A helical surface that mixes acidic and basic side chains with a few exposed hydrophobic ones poses an awkward problem: a binder must cover the nonpolar spots without stripping water from charges it cannot pair. The site studied here, on a HEPN domain-containing protein from Actinomycetes, was such a surface, and the binder was an 83-residue helical miniprotein. All structures and outcomes below were predicted by a model, and none was checked by experiment.

Target sequence: MPAVSLADRMLLHLSTRKKAEIQAIPVGGGLHPFPLTDGLRQIVSDRLTFAGEHLRIGDKLLFELHFRAAISRHYYAMYHSARAIVFAVHGGDDFQQHSVLPRHLPNNMTDATVREVQLTDARLLRNEADYDLYPIGQSDWETDGRRLATVAADFVKACEDFALLNGIV

Starting binder: MSYAEKLMEELQALKAEKADLQKQITELKELVKKWREKAKTSSRAAIRYRYLQRRLKQVQERYADVEEWIEETFEEYLEAEAS

Co-folded model of the target and the binder:
Amino acid sequence: MPAVSLADRMLLHLSTRKKAEIQAIPVGGGLHPFPLTDGLRQIVSDRLTFAGEHLRIGDKLLFELHFRAAISRHYYAMYHSARAIVFAVHGGDDFQQHSVLPRHLPNNMTDATVREVQLTDARLLRNEADYDLYPIGQSDWETDGRRLATVAADFVKACEDFALLNGIV
Amino acid sequence: MSYAEKLMEELQALKAEKADLQKQITELKELVKKWREKAKTSSRAAIRYRYLQRRLKQVQERYADVEEWIEETFEEYLEAEAS
Repeated sequence: MPAVSLADRMLLHLSTRKKAEIQAIPVGGGLHPFPLTDGLRQIVSDRLTFAGEHLRIGDKLLFELHFRAAISRHYYAMYHSARAIVFAVHGGDDFQQHSVLPRHLPNNMTDATVREVQLTDARLLRNEADYDLYPIGQSDWETDGRRLATVAADFVKACEDFALLNGIV
Repeated sequence: MSYAEKLMEELQALKAEKADLQKQITELKELVKKWREKAKTSSRAAIRYRYLQRRLKQVQERYADVEEWIEETFEEYLEAEAS
């Protein structure tokens, strides 16, 4: 198992807490090595970076015509970027379940209704690509794979821009 | 559509993406410059500065990937045209 610093262990713990749990953390207490608001910003920054890593992997897989695997990576790029901004706006990780997250995207996000549909569609497509044995051919997934790649790039950028514009990062 | 025509469409899409990534790189470089000095005196600004640096690095990595894919796609196009 990789060694994890005290600061990283505290960030890891904080990154999965519900809003009520975060609100219960004593200000100035000895529970963490940094101001709470800086920790929350760092978590959002790291999750957005992680989403970008999924996006790049998905794009490499797509270029190599691994469409089913690309669908999975592109969905997780969207999922992690969405989770990051929902965590920031809500003030906790209450809505991290895959079927729940899309309807909690911020109302003031550009084209928010479209973004909810995009994330929901991506989740369903990923379930199909990961678990449906048929169609067997990678080329049978090309249209959906290329479409999702475009959607995922735009979605992740929208989340990143939202975070910067709203002072979340 | 012929295979060569498909490759030409892909090449045009990659070149358009390269142009867009260049715009993003230019914008991110200006933001990194803007926040570098502020990061020296504010922990919030330091977090934003490091985030912008990571985002710039990711866009630059994508730009390099797209350049490589343009080269590969163009070489394949030339082979398809020669047959």

The binder's second helix lay along the site, from Ser43 beside target Asp38 to Glu72 against target Phe63. Each step was compared with the baseline, meaning the best design up to that point, and its replacements were kept only if they improved on it.

The first step combined Arg55Ala, Glu61Tyr and Trp69Tyr, and predicted binding was far weaker. Binder Arg55 had formed salt bridges with target Glu160 and Asp161, Glu61 had paired with target Arg56, and Trp69 had covered target Asp59, Lys60 and Phe63. The variant could not be placed reliably. Lost charge pairing was a plausible cause, though no single replacement could be blamed.

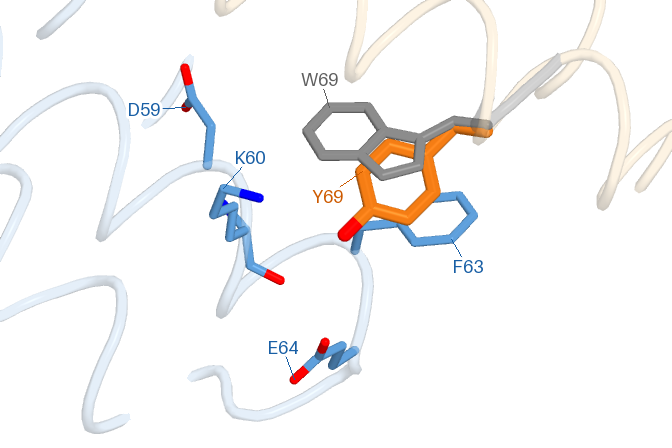
Trp69Tyr is overlaid on the baseline pose, with the old side chain gray, the new one orange, and target Asp59, Lys60, Phe63 and Glu64 blue. Dashes in these pictures mark polar contacts in a single prediction; the text goes by what most predictions agree on, which may be fewer bonds.

Arg50Tyr, Tyr51Phe and Arg62Ile came next and were far inferior by the score. They removed the arginines that hydrogen-bonded to target Gln42 and paired with target Asp59, along with the hydroxyl of binder Tyr51. No dependable pose emerged, and the value of that hydroxyl alone remained unknown.

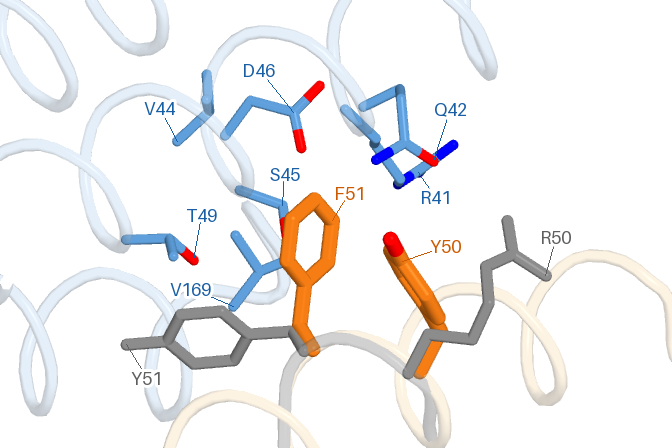
Tyr51Phe and Arg50Tyr are overlaid on the baseline pose near target Gln42, Ser45 and Val169.

With Glu37Asp, the design was predicted to bind better. The replacement shortened an acidic side chain in the binder's first helix, but neither version touched the target steadily, so the contacts did not explain the gain. Asp37 was carried into the new baseline.

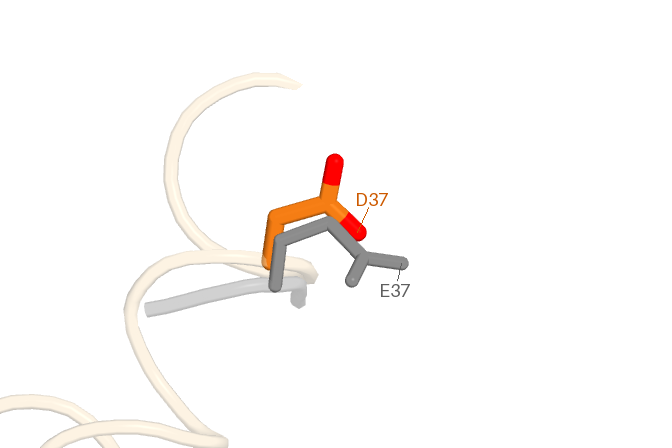
Glu37Asp is shown with no target residue near enough to draw.

Arg48Ile made predicted binding much weaker. Binder Arg48 had rested against target Leu164 and Val169 while hydrogen-bonding to their backbone. Isoleucine, shorter and without a side-chain donor, only grazed them, and binder Ile47 also lost its contact with target Arg41. Despite its hydrophobic neighbors, this position appeared to need reach and a polar tip.

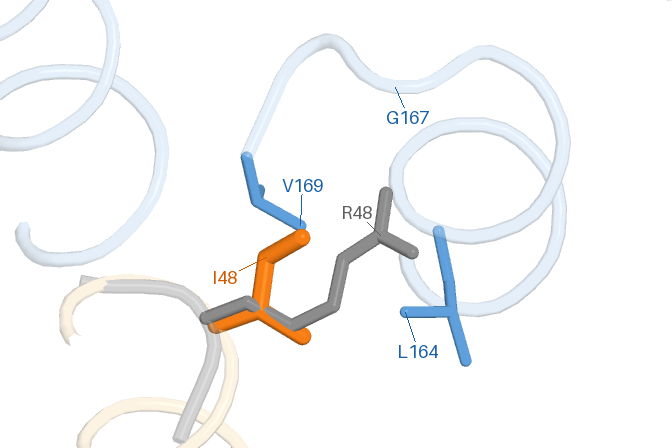
Arg48Ile is shown beside target Leu164, Gly167 and Val169.

Glu10Lys, in the first helix, was inferior by the score. The glutamate had paired with target Arg146 while sitting near the like charge of target Glu142. Lysine lay against target Phe63 instead, and binder Lys6 lost its salt bridge to Glu142. Those lost pairings may have outweighed any relief from repulsion.

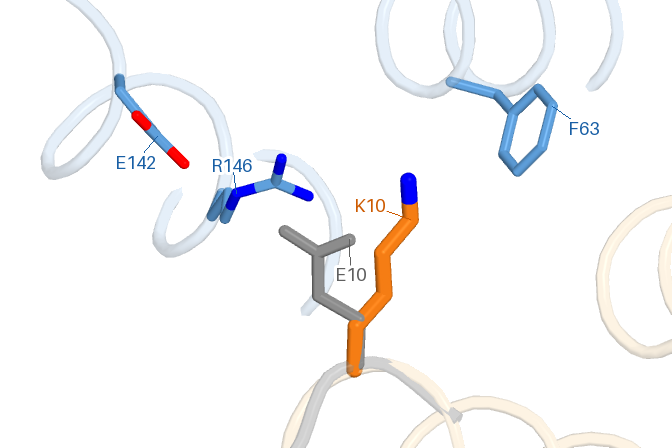
Glu10Lys is shown with target Phe63, Glu142 and Arg146.

Arg55Pro left the design far less likely to bind, by the model. Proline could not reproduce the arginine's salt bridges to target Glu160 and Asp161, and it tends to disrupt a helix because it lacks a backbone amide hydrogen. Without a trustworthy pose, the two possible costs could not be separated.

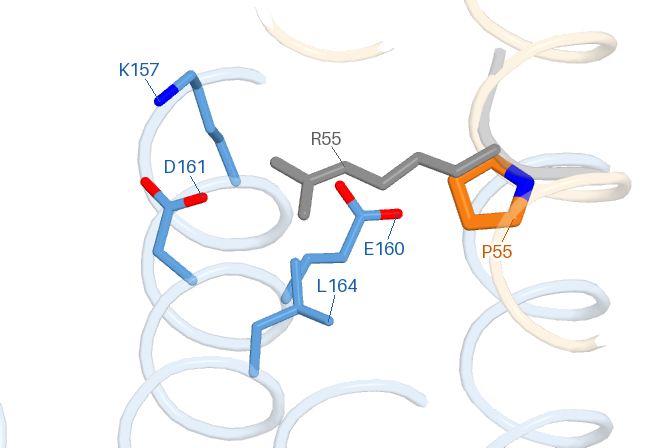
Arg55Pro is overlaid on the baseline pose near target Lys157, Glu160, Asp161 and Leu164.

The step joining Arg44Tyr, Arg55Tyr and Arg62Leu was predicted to bind far worse. Binder Arg44 had sat against the similarly charged target Arg41, whereas Arg55 and Arg62 had acidic partners. Neutralizing all three probably sacrificed more attraction than it relieved repulsion, although the model found no convincing placement to inspect.

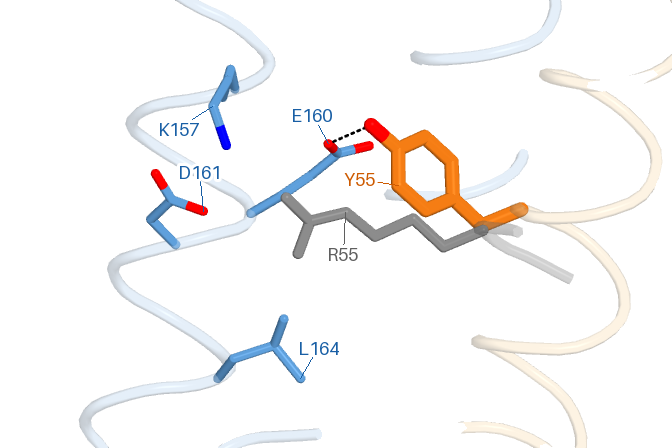
Arg55Tyr is shown with target Lys157, Glu160, Asp161 and Leu164.

Tyr51Met on its own was far inferior by the score. The tyrosine had nestled among target Ser45, Leu48, Leu164 and Val169. Methionine kept Leu48 and Val169 and reached target Glu160, but gave up Ser45 and Leu164. Farther away, binder Glu10 and Gln24 lost contact with target Arg146 and Lys157, respectively. A flexible chain apparently filled this patch less well than a broad, rigid ring.

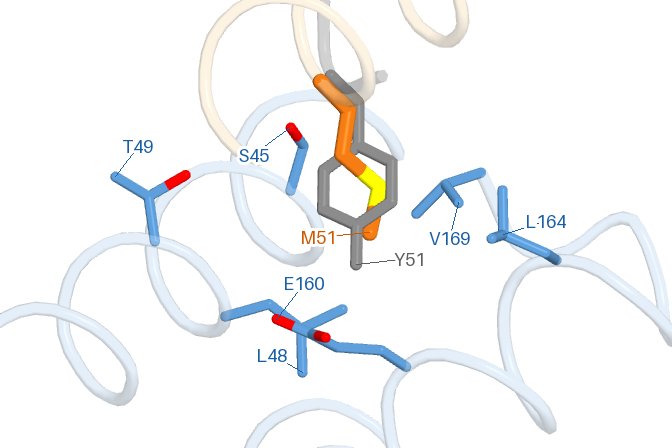
Tyr51Met is shown among target Ser45, Leu48, Glu160, Leu164 and Val169.

For Arg48His, Glu61Pro and Glu72Arg together, predicted binding was far weaker. His48 held on to target Val169 but not Leu164, and Pro61, within the helix, scarcely reached target Arg56. Arg72 stayed on target Phe63 and gained a salt bridge to target Glu64, while binder Ile47 and Arg54 lost contacts. The new charge pair evidently could not offset the other changes.

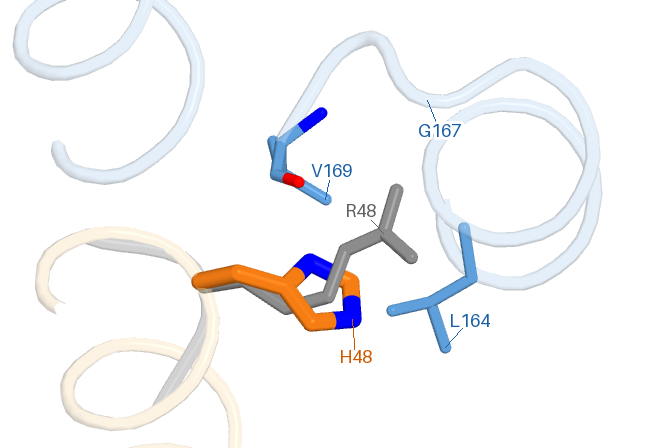
Arg48His is shown beside target Leu164, Gly167 and Val169.

A variant with Arg44Pro, Arg54Phe and Arg55Tyr was much less likely to bind, by the model. Binder Arg54 had hydrogen-bonded to target Ser45, paired with Asp46 and leaned on Thr49. Aromatic rings at binder positions 54 and 55 offered no charge to the target's acids, and the proline may have added strain. The binder's placement was left uncertain.

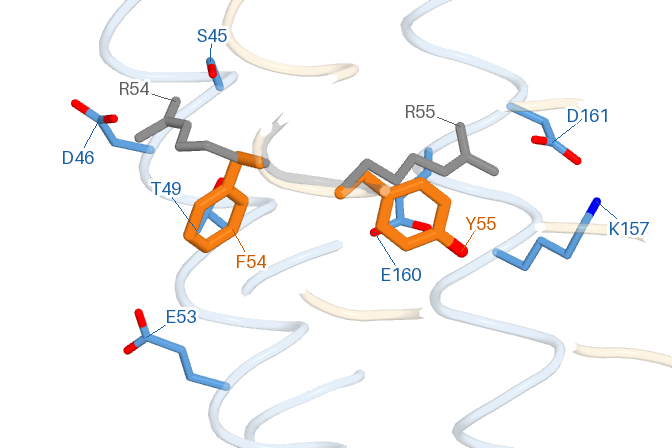
Arg55Tyr and Arg54Phe are overlaid on the baseline pose near target Ser45, Asp46, Thr49, Glu160 and Asp161.

Arg50Asn, Arg55Gly and Asp65Tyr gave a design predicted to bind far worse. Besides shortening the partner of target Gln42 and removing the Arg55 side chain, this step took away the acid that had paired with target Arg56 and Lys60. Glycine also tends to loosen a helix. With no reliable pose, each remained only a possible cause.

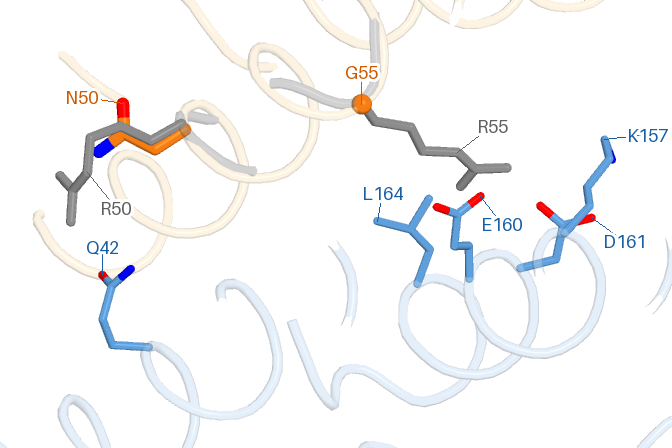
Arg55Gly and Arg50Asn are overlaid on the baseline pose near target Gln42, Glu160 and Asp161.

Glu10Ile was superior by the score. Isoleucine lay against target Arg146 in place of the glutamate's salt bridge, and it brought no negative charge near target Glu142. An arginine's hydrocarbon stem can serve as a packing surface, which may explain why the exchange paid off even though binder Arg62 lost its salt bridge to target Asp59. Ile10 joined Asp37 in the baseline.

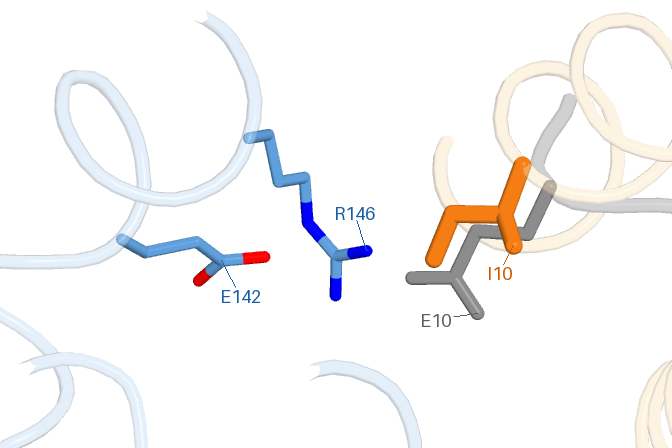
Glu10Ile is shown with target Glu142 and Arg146.

After Arg44Trp, Glu61Asp and Val66Ala, predicted binding was stronger. Binder Arg44 had pressed its positive charge close to target Arg41. Tryptophan rested on both Arg41 and target Gly167, and its backbone hydrogen-bonded to Arg41, although binder Arg48 now lay near that same charge. Asp61 preserved the salt bridge to target Arg56, and position 66 made no lasting contact before or after. The tryptophan offered the most visible explanation, but it was not tested alone. All three replacements entered the baseline.

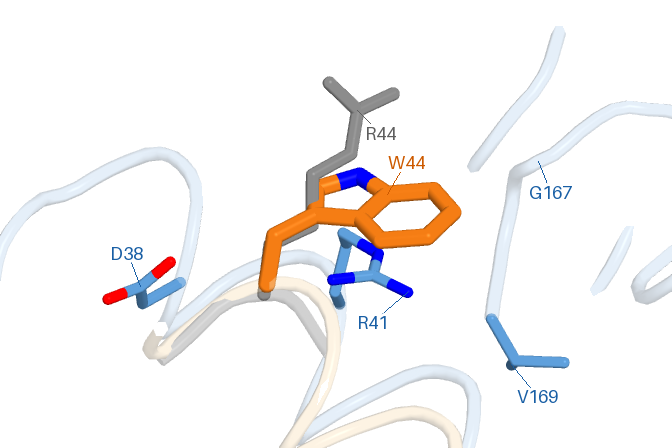
Arg44Trp is shown with target Asp38, Arg41, Gly167 and Val169.

Trp69Phe left predicted binding about the same. The smaller ring covered target Asp59, Lys60 and Phe63 as tryptophan had, and binder Asp65 picked up a salt bridge to Lys60. Either aromatic side chain seemed adequate, and the baseline kept Trp69.

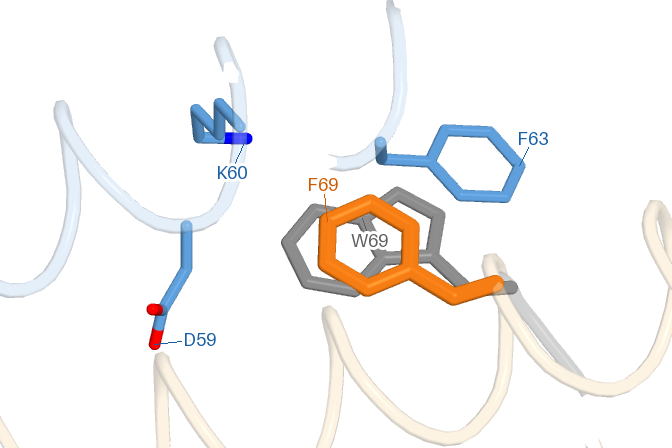
Trp69Phe is shown against target Asp59, Lys60 and Phe63.

The combination of Ile47Val, Arg48Met and Arg50Ile was far inferior by the score. Binder Ile47 had lain against target Asp38 and Arg41, while Arg50 by then only brushed target Gln42. The variant had no well-defined pose. Methionine's inability to donate the hydrogen bonds of Arg48 fitted the earlier results there, though the other replacements may have contributed.

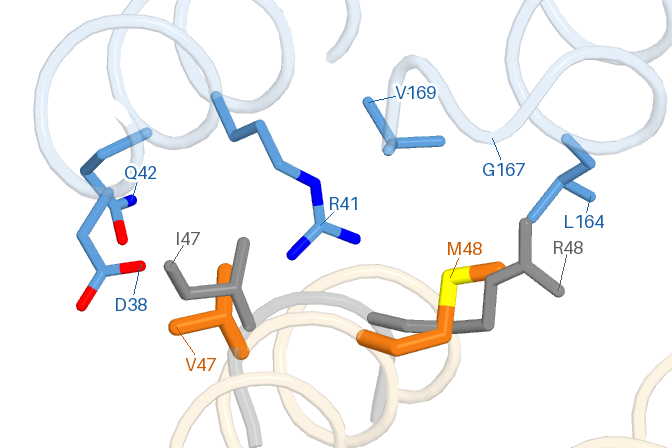
Arg48Met and Ile47Val are overlaid on the baseline pose near target Asp38, Arg41, Leu164 and Val169.

Ile10Arg was roughly level with the baseline by the score. Arginine still lay against target Arg146 and added a salt bridge to target Glu142, perhaps offset by repulsion from Arg146 itself. Isoleucine and arginine shared a packing contact that glutamate and lysine had lacked, suggesting that it mattered more than charge. Ile10 stayed.

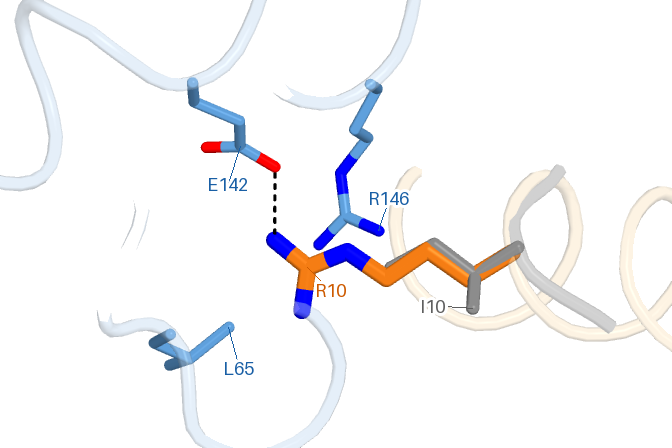
Ile10Arg is shown with target Leu65, Glu142 and Arg146.

Arg48Ile, applied this time to the baseline containing Trp44, was predicted to bind worse. Isoleucine removed the like charge near target Arg41 and still touched target Val169, but the hydrogen bonds to the backbone of Leu164 and Val169 disappeared, as did the one from binder Trp44 to Arg41. Those bonds seemed to be worth more than the repulsion cost.

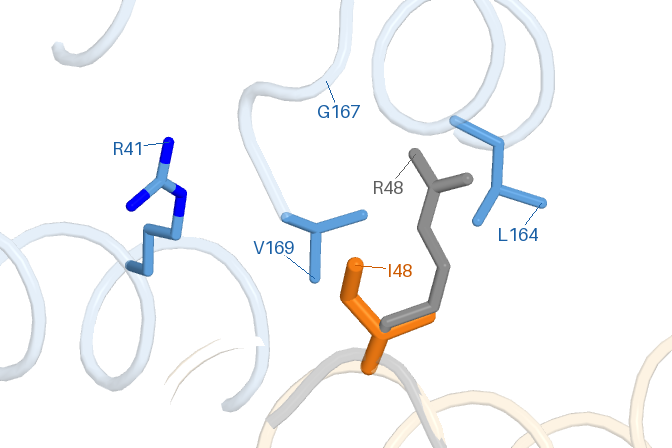
Arg48Ile is shown with target Arg41, Leu164, Gly167 and Val169.

The best design overall therefore carried Glu10Ile, Glu37Asp, Arg44Trp, Glu61Asp and Val66Ala. It was predicted to bind far better than the starting binder, and its interface was modelled with confidence.

Final binder: MSYAEKLMEILQALKAEKADLQKQITELKELVKKWRDKAKTSSWAAIRYRYLQRRLKQVQDRYADAEEWIEETFEEYLEAEAS

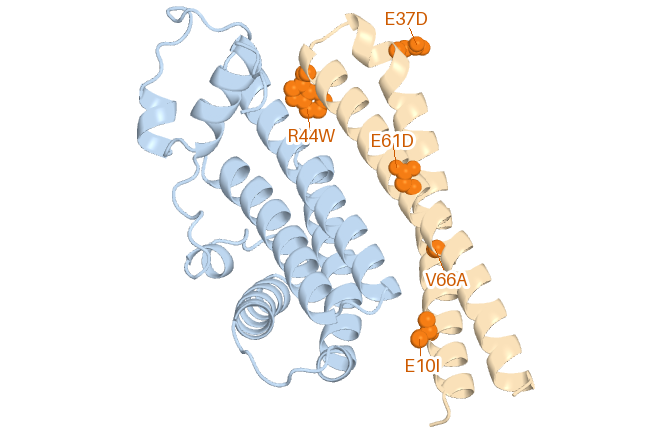
The whole final complex is shown with the target pale blue, the binder pale orange, and side chains that differ from the start as orange spheres.

Against this target, the predictions favored a long, unbroken helix with arginine at binder position 48, reaching the backbone of target Leu164 and Val169, and tyrosine at 51, covering the adjoining hydrophobic patch. Single replacements supported both choices. They also favored Arg55 opposite target Glu160 and Asp161: every variant lacking it fared far worse, although only proline was tried there alone. With less direct support, the helix was best served by Arg54 facing target Asp46, acids at 61 and 65 facing target Arg56, and tryptophan or phenylalanine at 69 beside target Phe63.

At the edges, the model preferred side chains that lay against the target's arginines, namely isoleucine or arginine at binder position 10 on Arg146 and, as part of a combined change, tryptophan at 44 on Arg41. It disfavored lysine at 10, methionine at 51, shorter or nonpolar residues at 48, variants with proline or glycine in the contact helix, and the removal of several charge pairs at once.